The target is a GerMN domain-containing protein from Cyanobacteriota. The site is a helical face, partly hydrophobic and partly charged, bordered by loops, and the binder is a nanobody.

Target sequence: MSKIRTSIAAAFLGVIATTSLQLVPTAAIANPVSAAAPRAQRVKVFLPKYPEQNNNLSYVAPVWRQAQTPSVAQFAVSQVIAGPNAQEKRAGFTAPIQLRGASSCGKDFTLAIAANKATLRFCREVLSAGIGDDARILSSLTATLKQFPNVRSVAILDRNGDCLGDMSGENRCLRR

Starting nanobody: EVQLVESGGGLVQAGGSLRLSCVASGIIDDISIMAWYRQPPGNERDWVATIFFSRTEYADSVKGRFTVSRDNAKNTLYLQMNSLEPEDTATYYCWDSFEKIWGQGTLVTVSS

Predicted structure:
């Protein structure tokens, strides 16, 4: 039973036609990887997914998006807000974030990354019916931002500058 | 790397009480959503209770009997279980959403 694994590797040594190496043009070496393809800016966007959400309020899974801007982290957050496309919805993905009302900053959020910490502040009201909604919002944004090597911790603030879901006003998410 | 270790399970008579502990090897604090789940023998894992900052939520089957609490200074999550019923028999698991980790579980058996 242990002898089958060794006989396969030897079969490919006879396929190399050394005579064709004489015909390899120098131009094949001069063909660098073209950097023109925009898909080099692919990014993960983490969204809640069913049925796994039924057993874990914090369950998120990645979908892929193409960034059209150099601000890839900002783009990724905007895609969490945009939510799943039609194909992703059919696969069980849902939109974790619903925003309401006017912006206090001219856009949906601000994002700053400094000293390995991402601080996201919503500029509109974040709708939440309870801890389950908070779990989906925080898990989606945290997983999405932690994909970047310069992000080790994440703070998510509501439009008032308070930690999302914190009714005390102590803002302990900022102390990390 | 954070690890979660549950303890406090055991055999208890119906109507009795137990307190479960979940000790984290690293920092836990209020920004983590932490939860208790339970898996009855031969069944799927069911949600029991969740804590986020000072806010708590409970499954209907345990409301008024179970209390979840957290001591951040000790990196410990608690589940106080009162008025235990045979249907509460399960392996109880701690969950931390920040680290996305489960504990190993602690068995609770409630005899009639």
């Amino acid at each position: 039973m242990s002898k089958i694994r060794t006989s396969i590797a030897a079969a490919f040594l006879g396929v190399i036609a050394t005579t064709s190496l004489q015909l390899v043009p120098t131009a094949a070496i001069a063909n660098p990887v073209s950097a023109a393809a925009p898909r080099a800016q692919r990014v993960k966007v983490f969204l809640p997914k069913y049925p796994e959400q039924n057993n874990n309020l914090s369950y998120v899974a990645p979908v892929w998006r193409q960034a059209q801007t150099p601000s890839v982290a900002q783009f990724a957050v905007s895609q969490v807000i945009a939510g799943p496309n039609a194909q992703e919805k059919r696969a069980g993905f849902t939109a974790p974030i619903q925003l309401r009302g006017a912006s206090s900053c001219g856009k949906d959020f601000t994002l700053a990354i400094a000293a390995n910490k991402a601080t996201l502040r919503f500029c509109r009201e974040v709708l939440s019916a309870g801890i389950g909604d908070d779990a989906r919002i925080l898990s989606s944004l945290t997983a999405t931002l932690k994909q970047f090597p310069n992000v080790r911790s994440v703070a998510i603030l509501d439009r008032n500058g308070d930690c999302l879901g914190d009714m005390s006003g102590e803002n302990r998410c900022l102390r990390r | 790397e954070v690890q979660l270790v549950e303890s406090g399970g055991g055999l208890v008579q119906a109507g009795g009480s137990l307190r479960l502990s979940c000790v984290a090897s690293g920092i836990i604090d209020d920004i983590s959503i932490m939860a208790w789940y339970r898996q009855p023998p031969g069944n799927e894992r069911d949600w029991v209770a969740t804590i986020f900052f000072s806010r708590t939520e409970y499954a209907d089957s345990v409301k008024g009997r179970f209390t979840v609490s957290r001591d951040n200074a000790k990196n410990t999550l608690y589940l106080q279980m009162n008025s235990l019923e045979p249907e509460d028999t399960a392996t109880y698991y701690c969950w931390d959403s920040f680290e996305k980790i489960w504990g190993q579980g602690t068995l609770v058996t409630v005899s009639s």

Residues are numbered sequentially along each chain, not by an antibody scheme. Every structure and every change in binding here is a prediction, not a measurement. Each round modifies the parent, the best design up to that point.

At the start, the nanobody's CDR1 lies against target R172, C173 and R176. CDR2 covers target I131, D134 and L138 and the loop at G165, while framework Y37 and CDR3 W95 reach target N55 and N56, respectively.

## Round 1: S54D

S54D puts a carboxylate on a CDR2 position that has no steady target contact. The substitution is predicted to impair binding, and the variant has no reliable pose. Repulsion from nearby target D166 is one possible cause.

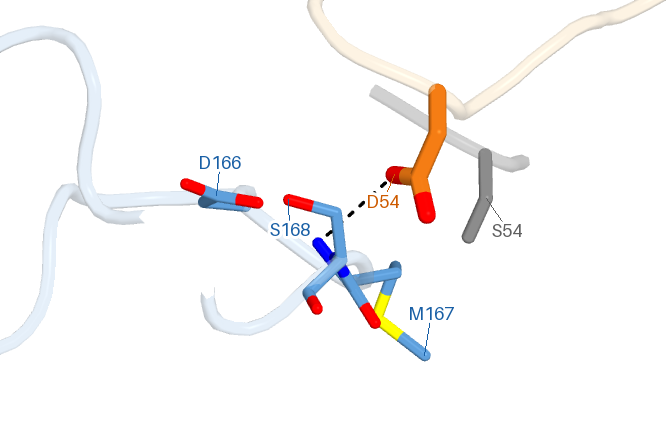
S54D near target D166, M167 and S168, with the old side chain in gray, the new one in orange and target residues in blue. Here and below, any dashes link polar atoms that lie close in one sampled model; some don't hold up in repeat predictions, and the text doesn't count them.

## Round 2: I28E

I28E replaces a CDR1 isoleucine that makes no lasting contact with the target. Predicted binding is reduced, and the complex cannot be modelled with confidence. No lost contact explains this, though the isoleucine may support the loop's shape.

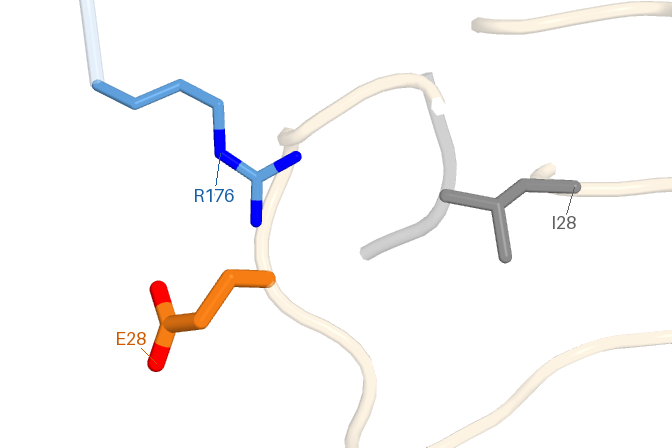
I28E laid onto the parent's pose, with target R176.

## Round 3: I31Y and S97R

I31Y enlarges a CDR1 residue that packs against target C173 and R176, and S97R replaces a CDR3 serine that grazes target S58. The pair is predicted to diminish binding, leaving the placement uncertain. Either larger side chain could crowd the interface.

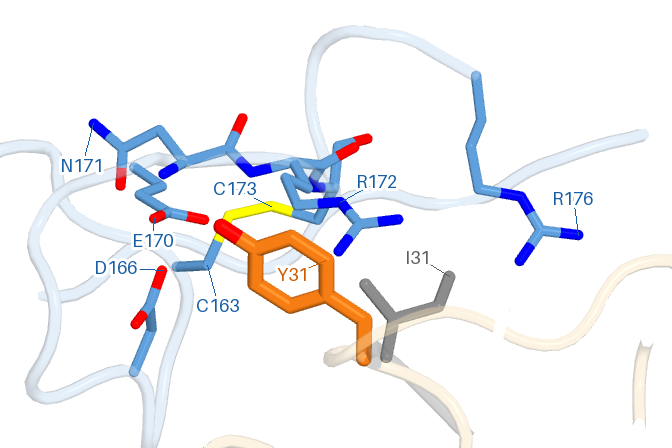
I31Y laid onto the parent's pose, with target C163, D166, R172, C173 and R176 among the residues drawn.

## Round 4: D29N and E57N

Two acids become amides. D29 in CDR1 forms a salt bridge with target R176, while E57 in CDR2 packs against target I131 and hydrogen-bonds to its backbone. The modelled interaction gets weaker, and no dependable pose emerges. Asparagine cannot form the salt bridge and is shorter than glutamate, so either substitution could be responsible.

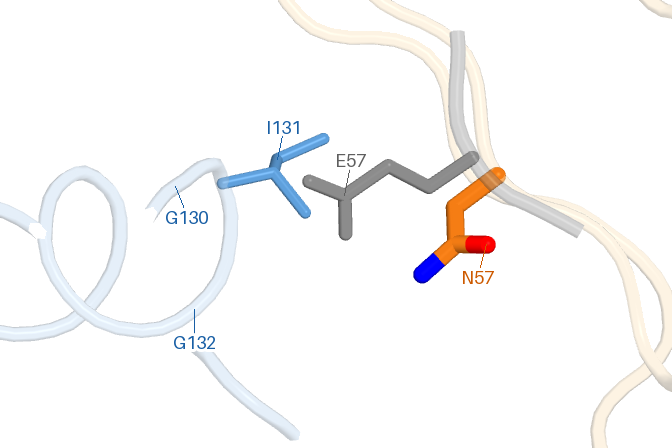
E57N beside target G130, I131 and G132.

## Round 5: F98L

F98L trims a CDR3 phenylalanine that rests against target R176. This is predicted to boost binding greatly, and the variant becomes the parent. L98 only brushes R176, but contacts appear elsewhere: binder I31 with target R172, I33 with target D134, and Y37 with target N56. A smaller side chain that is still hydrophobic probably lets the whole surface seat better.

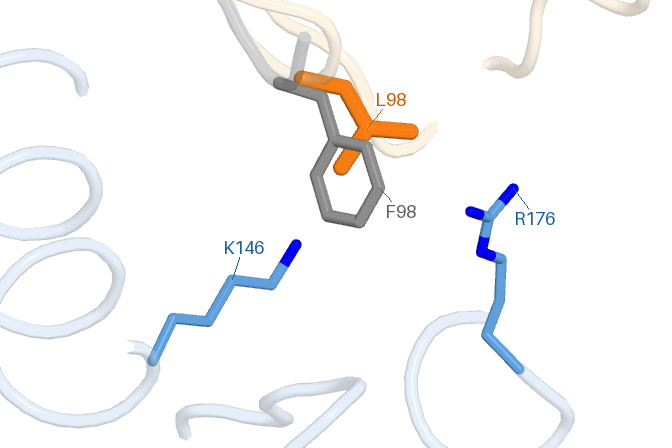
F98L with target K146 and R176.

## Round 6: I28E

I28E is now made in the L98 parent, where I28 still has no steady partner on the target. The variant is predicted to bind far more weakly, again without a trustworthy pose. The same result in two backgrounds suggests an indirect role for I28, perhaps within the nanobody itself.

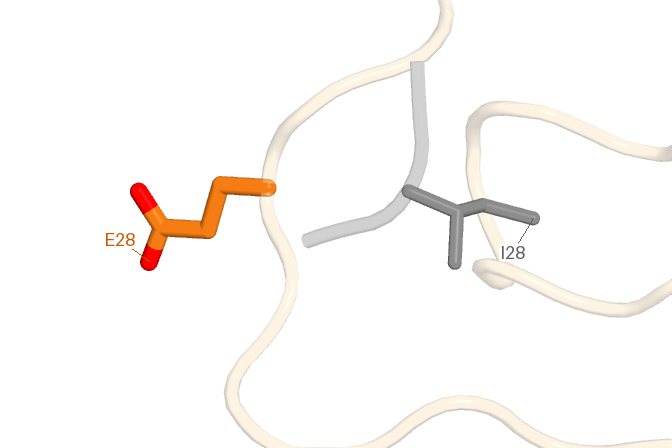
I28E laid onto the parent's pose, with no target residue close enough to draw.

## Round 7: D30S and F52L

D30S removes CDR1's salt bridge to target R172. F52L shrinks a CDR2 ring that contacts target I131, D134, L138, L164 and G165. Together they are predicted to impair binding.

The pose shifts and S30 has no steady contact. L52 keeps most of the ring's partners, exchanging target L164 for A135, while binder I31 leaves target R172 and R176. The missing salt bridge is a plausible cost, but neither substitution is tested alone.

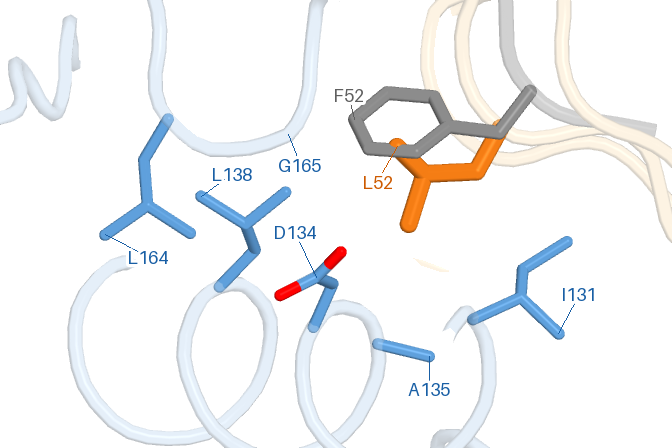
F52L among target I131, D134, A135, L138, L164 and G165.

## Round 8: T50D

T50D charges a CDR2 threonine that packs against target I131. Predicted binding is reduced. The nanobody adopts a different pose, in which D50 forms a salt bridge with target R100 and hydrogen-bonds to the backbone of target G101. A carboxylate probably sits poorly against isoleucine, and the new polar contacts apparently do not compensate.

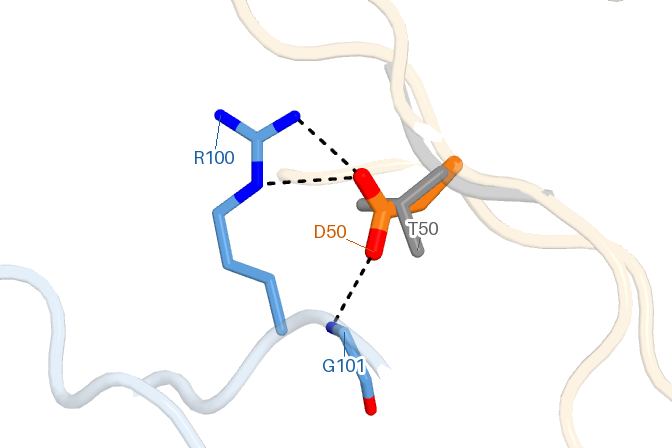
T50D with target R100 and G101, the old binder laid onto the new pose.

## Round 9: E57Y

E57Y replaces the glutamate that lies against target G130 and I131 and hydrogen-bonds to the I131 backbone. The modelled interaction gets much weaker, with no well-defined pose. The ring may be too bulky so close to the target's main chain.

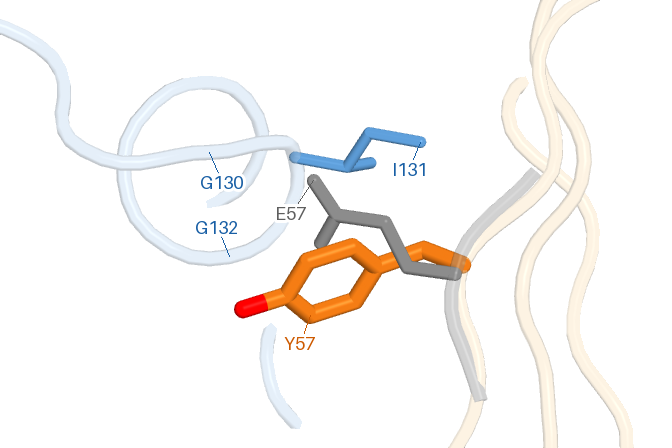
E57Y laid onto the parent's pose, with target G130, I131 and G132.

## Round 10: F53Y

F53Y adds a hydroxyl to the CDR2 ring lying on target G165 and D166. It is predicted to improve binding substantially and is carried forward. Y53 touches the same two residues, so the contacts do not explain the gain. Tyrosine may keep the flat packing while better suiting a polar edge.

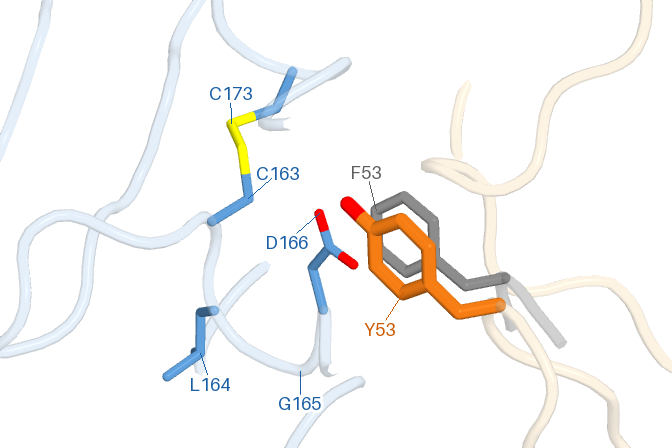
F53Y with target C163, L164, G165, D166 and C173.

## Round 11: F52L and E57A

F52L is paired with E57A. The phenylalanine spans target I131, D134, L138, L164 and G165, and the glutamate holds the backbone of target I131. Predicted binding is essentially unchanged, so the parent stays.

L52 retains target I131, D134 and L138, and A57 scarcely reaches I131. As the pose shifts, binder I31 moves from target R172, C173 and R176 to L138, T142 and I156. This more hydrophobic setting may offset the lost contacts.

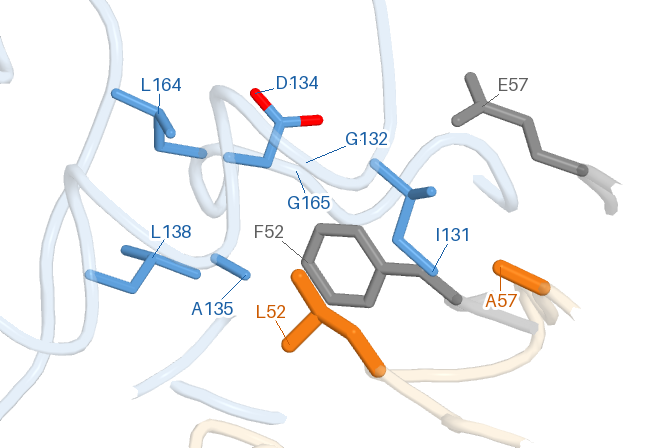
F52L and E57A with target I131, G132, D134, A135, L138, L164 and G165.

## Round 12: S97T

S97T adds a methyl group to the serine just touching target S58. The variant is predicted to bind much more weakly. T97 does pack against S58, but binder I33 loses target D134, F52 loses target L164, and the backbone hydrogen bond from framework R45 to target N55 disappears. The branched side chain may act as a wedge, making one contact at the expense of others.

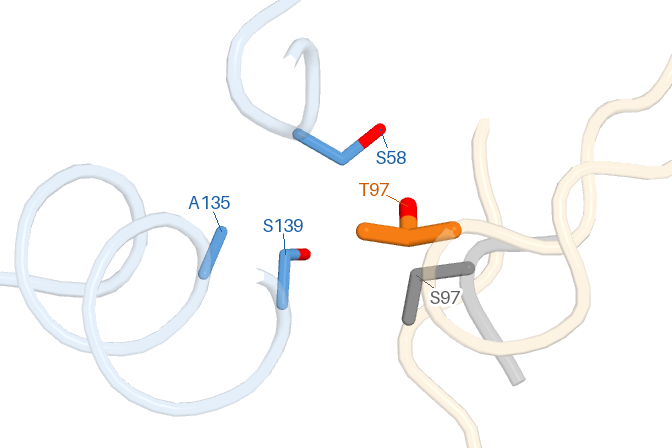
S97T with target S58, A135 and S139.

## Round 13: F52L and K100Q

F52L again replaces the ring between target I131, D134, L138 and the L164–G165 loop. K100Q neutralizes a CDR3 lysine in marginal contact with target A143. Predicted binding is improved, and both substitutions enter the parent.

Q100 hydrogen-bonds to the backbone of target S58 and V60 and packs against V60, a natural role for an amide. L52 contacts target I131 and L138, and the pose shifts, taking binder I31 onto target L138, T142 and I156 as in round 11. The shared F52L may drive that move, but the gain belongs to the pair.

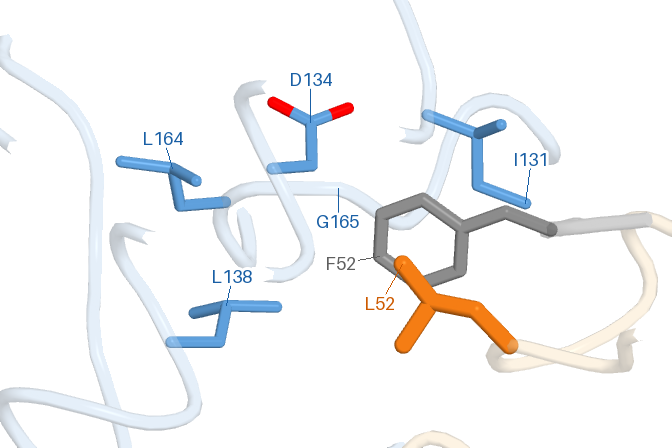
F52L with target I131, D134, L138, L164 and G165.

## Round 14: Y53R

Y53R replaces a ring that now covers target C163, G165, D166 and C173. This is predicted to diminish binding sharply. R53 makes only a hydrogen bond to the backbone of target L164, and the pose shifts. Binder D30 loses its salt bridge to target R172, I31 leaves target I156, and I33 leaves target S58. A flexible, charged chain seems a poor replacement for aromatic packing on this loop.

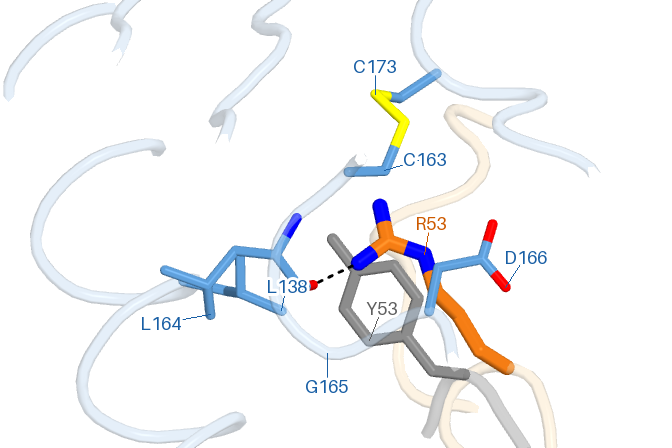
Y53R with target L138, C163 to D166 and C173, the old binder laid onto the new pose.

## Round 15: E99R

E99R reverses the charge of a CDR3 glutamate that forms a salt bridge with target K146. The modelled interaction gets far weaker. R99 finds no steady partner, most likely because an attraction to the lysine has become a repulsion.

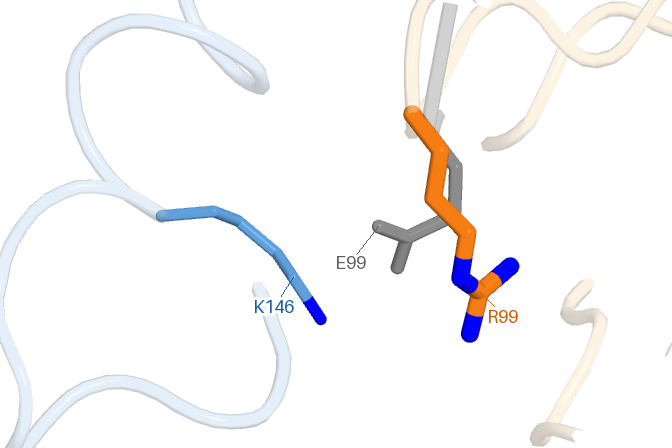
E99R with target K146.

## Round 16: L98R

L98R replaces the leucine now packed against target T142 and K146. The substitution is predicted to impair binding severely. R98 still touches T142 but brings its positive charge close to K146. Binder I31 loses target L138, T142 and I156, although I33 gains target L138 and W47 gains target L57. Repulsion and added length probably unsettle the fit.

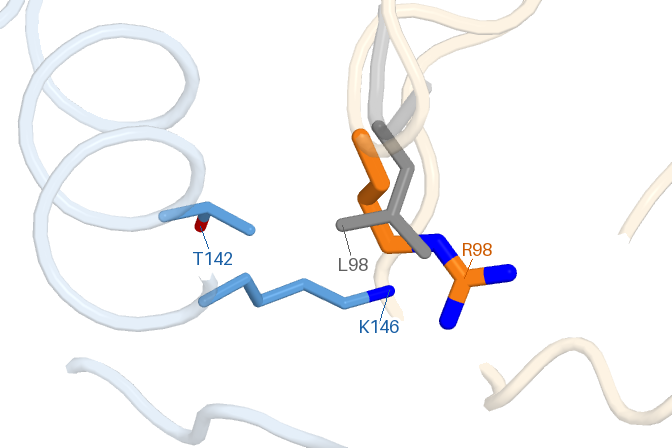
L98R with target T142 and K146.

## The resulting design

The best design comes from round 13 and carries F52L, F53Y, F98L and K100Q. It is predicted to bind far more tightly than the starting nanobody, with a confidently modelled interface.

Final nanobody: EVQLVESGGGLVQAGGSLRLSCVASGIIDDISIMAWYRQPPGNERDWVATILYSRTEYADSVKGRFTVSRDNAKNTLYLQMNSLEPEDTATYYCWDSLEQIWGQGTLVTVSS

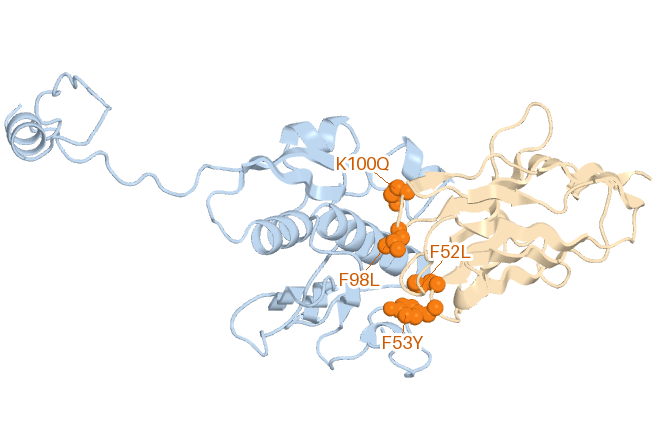
The final complex, with the target in pale blue, the binder in pale orange and side chains that differ from the start as orange spheres.

## What the predictions favor

The predictions favor aliphatic side chains along the target's helical face: binder I31 on target L138, T142, V154 and I156, L52 on target I131 and L138, and L98 on target T142 and K146. The evidence is clearest at binder position 98, where leucine outperforms both phenylalanine and arginine. The target's C163–D166 loop favors an aromatic residue at binder position 53, preferably tyrosine.

Complementary charges surround this core, pairing binder D30 with target R172, R55 with target D134, and E99 with target K146, though only the last is tested alone. The target's N55–V60 loop takes hydrogen bonds from binder Y37, W95, Q100 and the R45 backbone. Glutamine at binder position 100 and leucine at 52 are supported only as a pair.

On the binder, the predictions argue against positive charge facing target K146, arginine at 53, acids at 28, 50 and 54, tyrosine at 57, and added bulk at 97.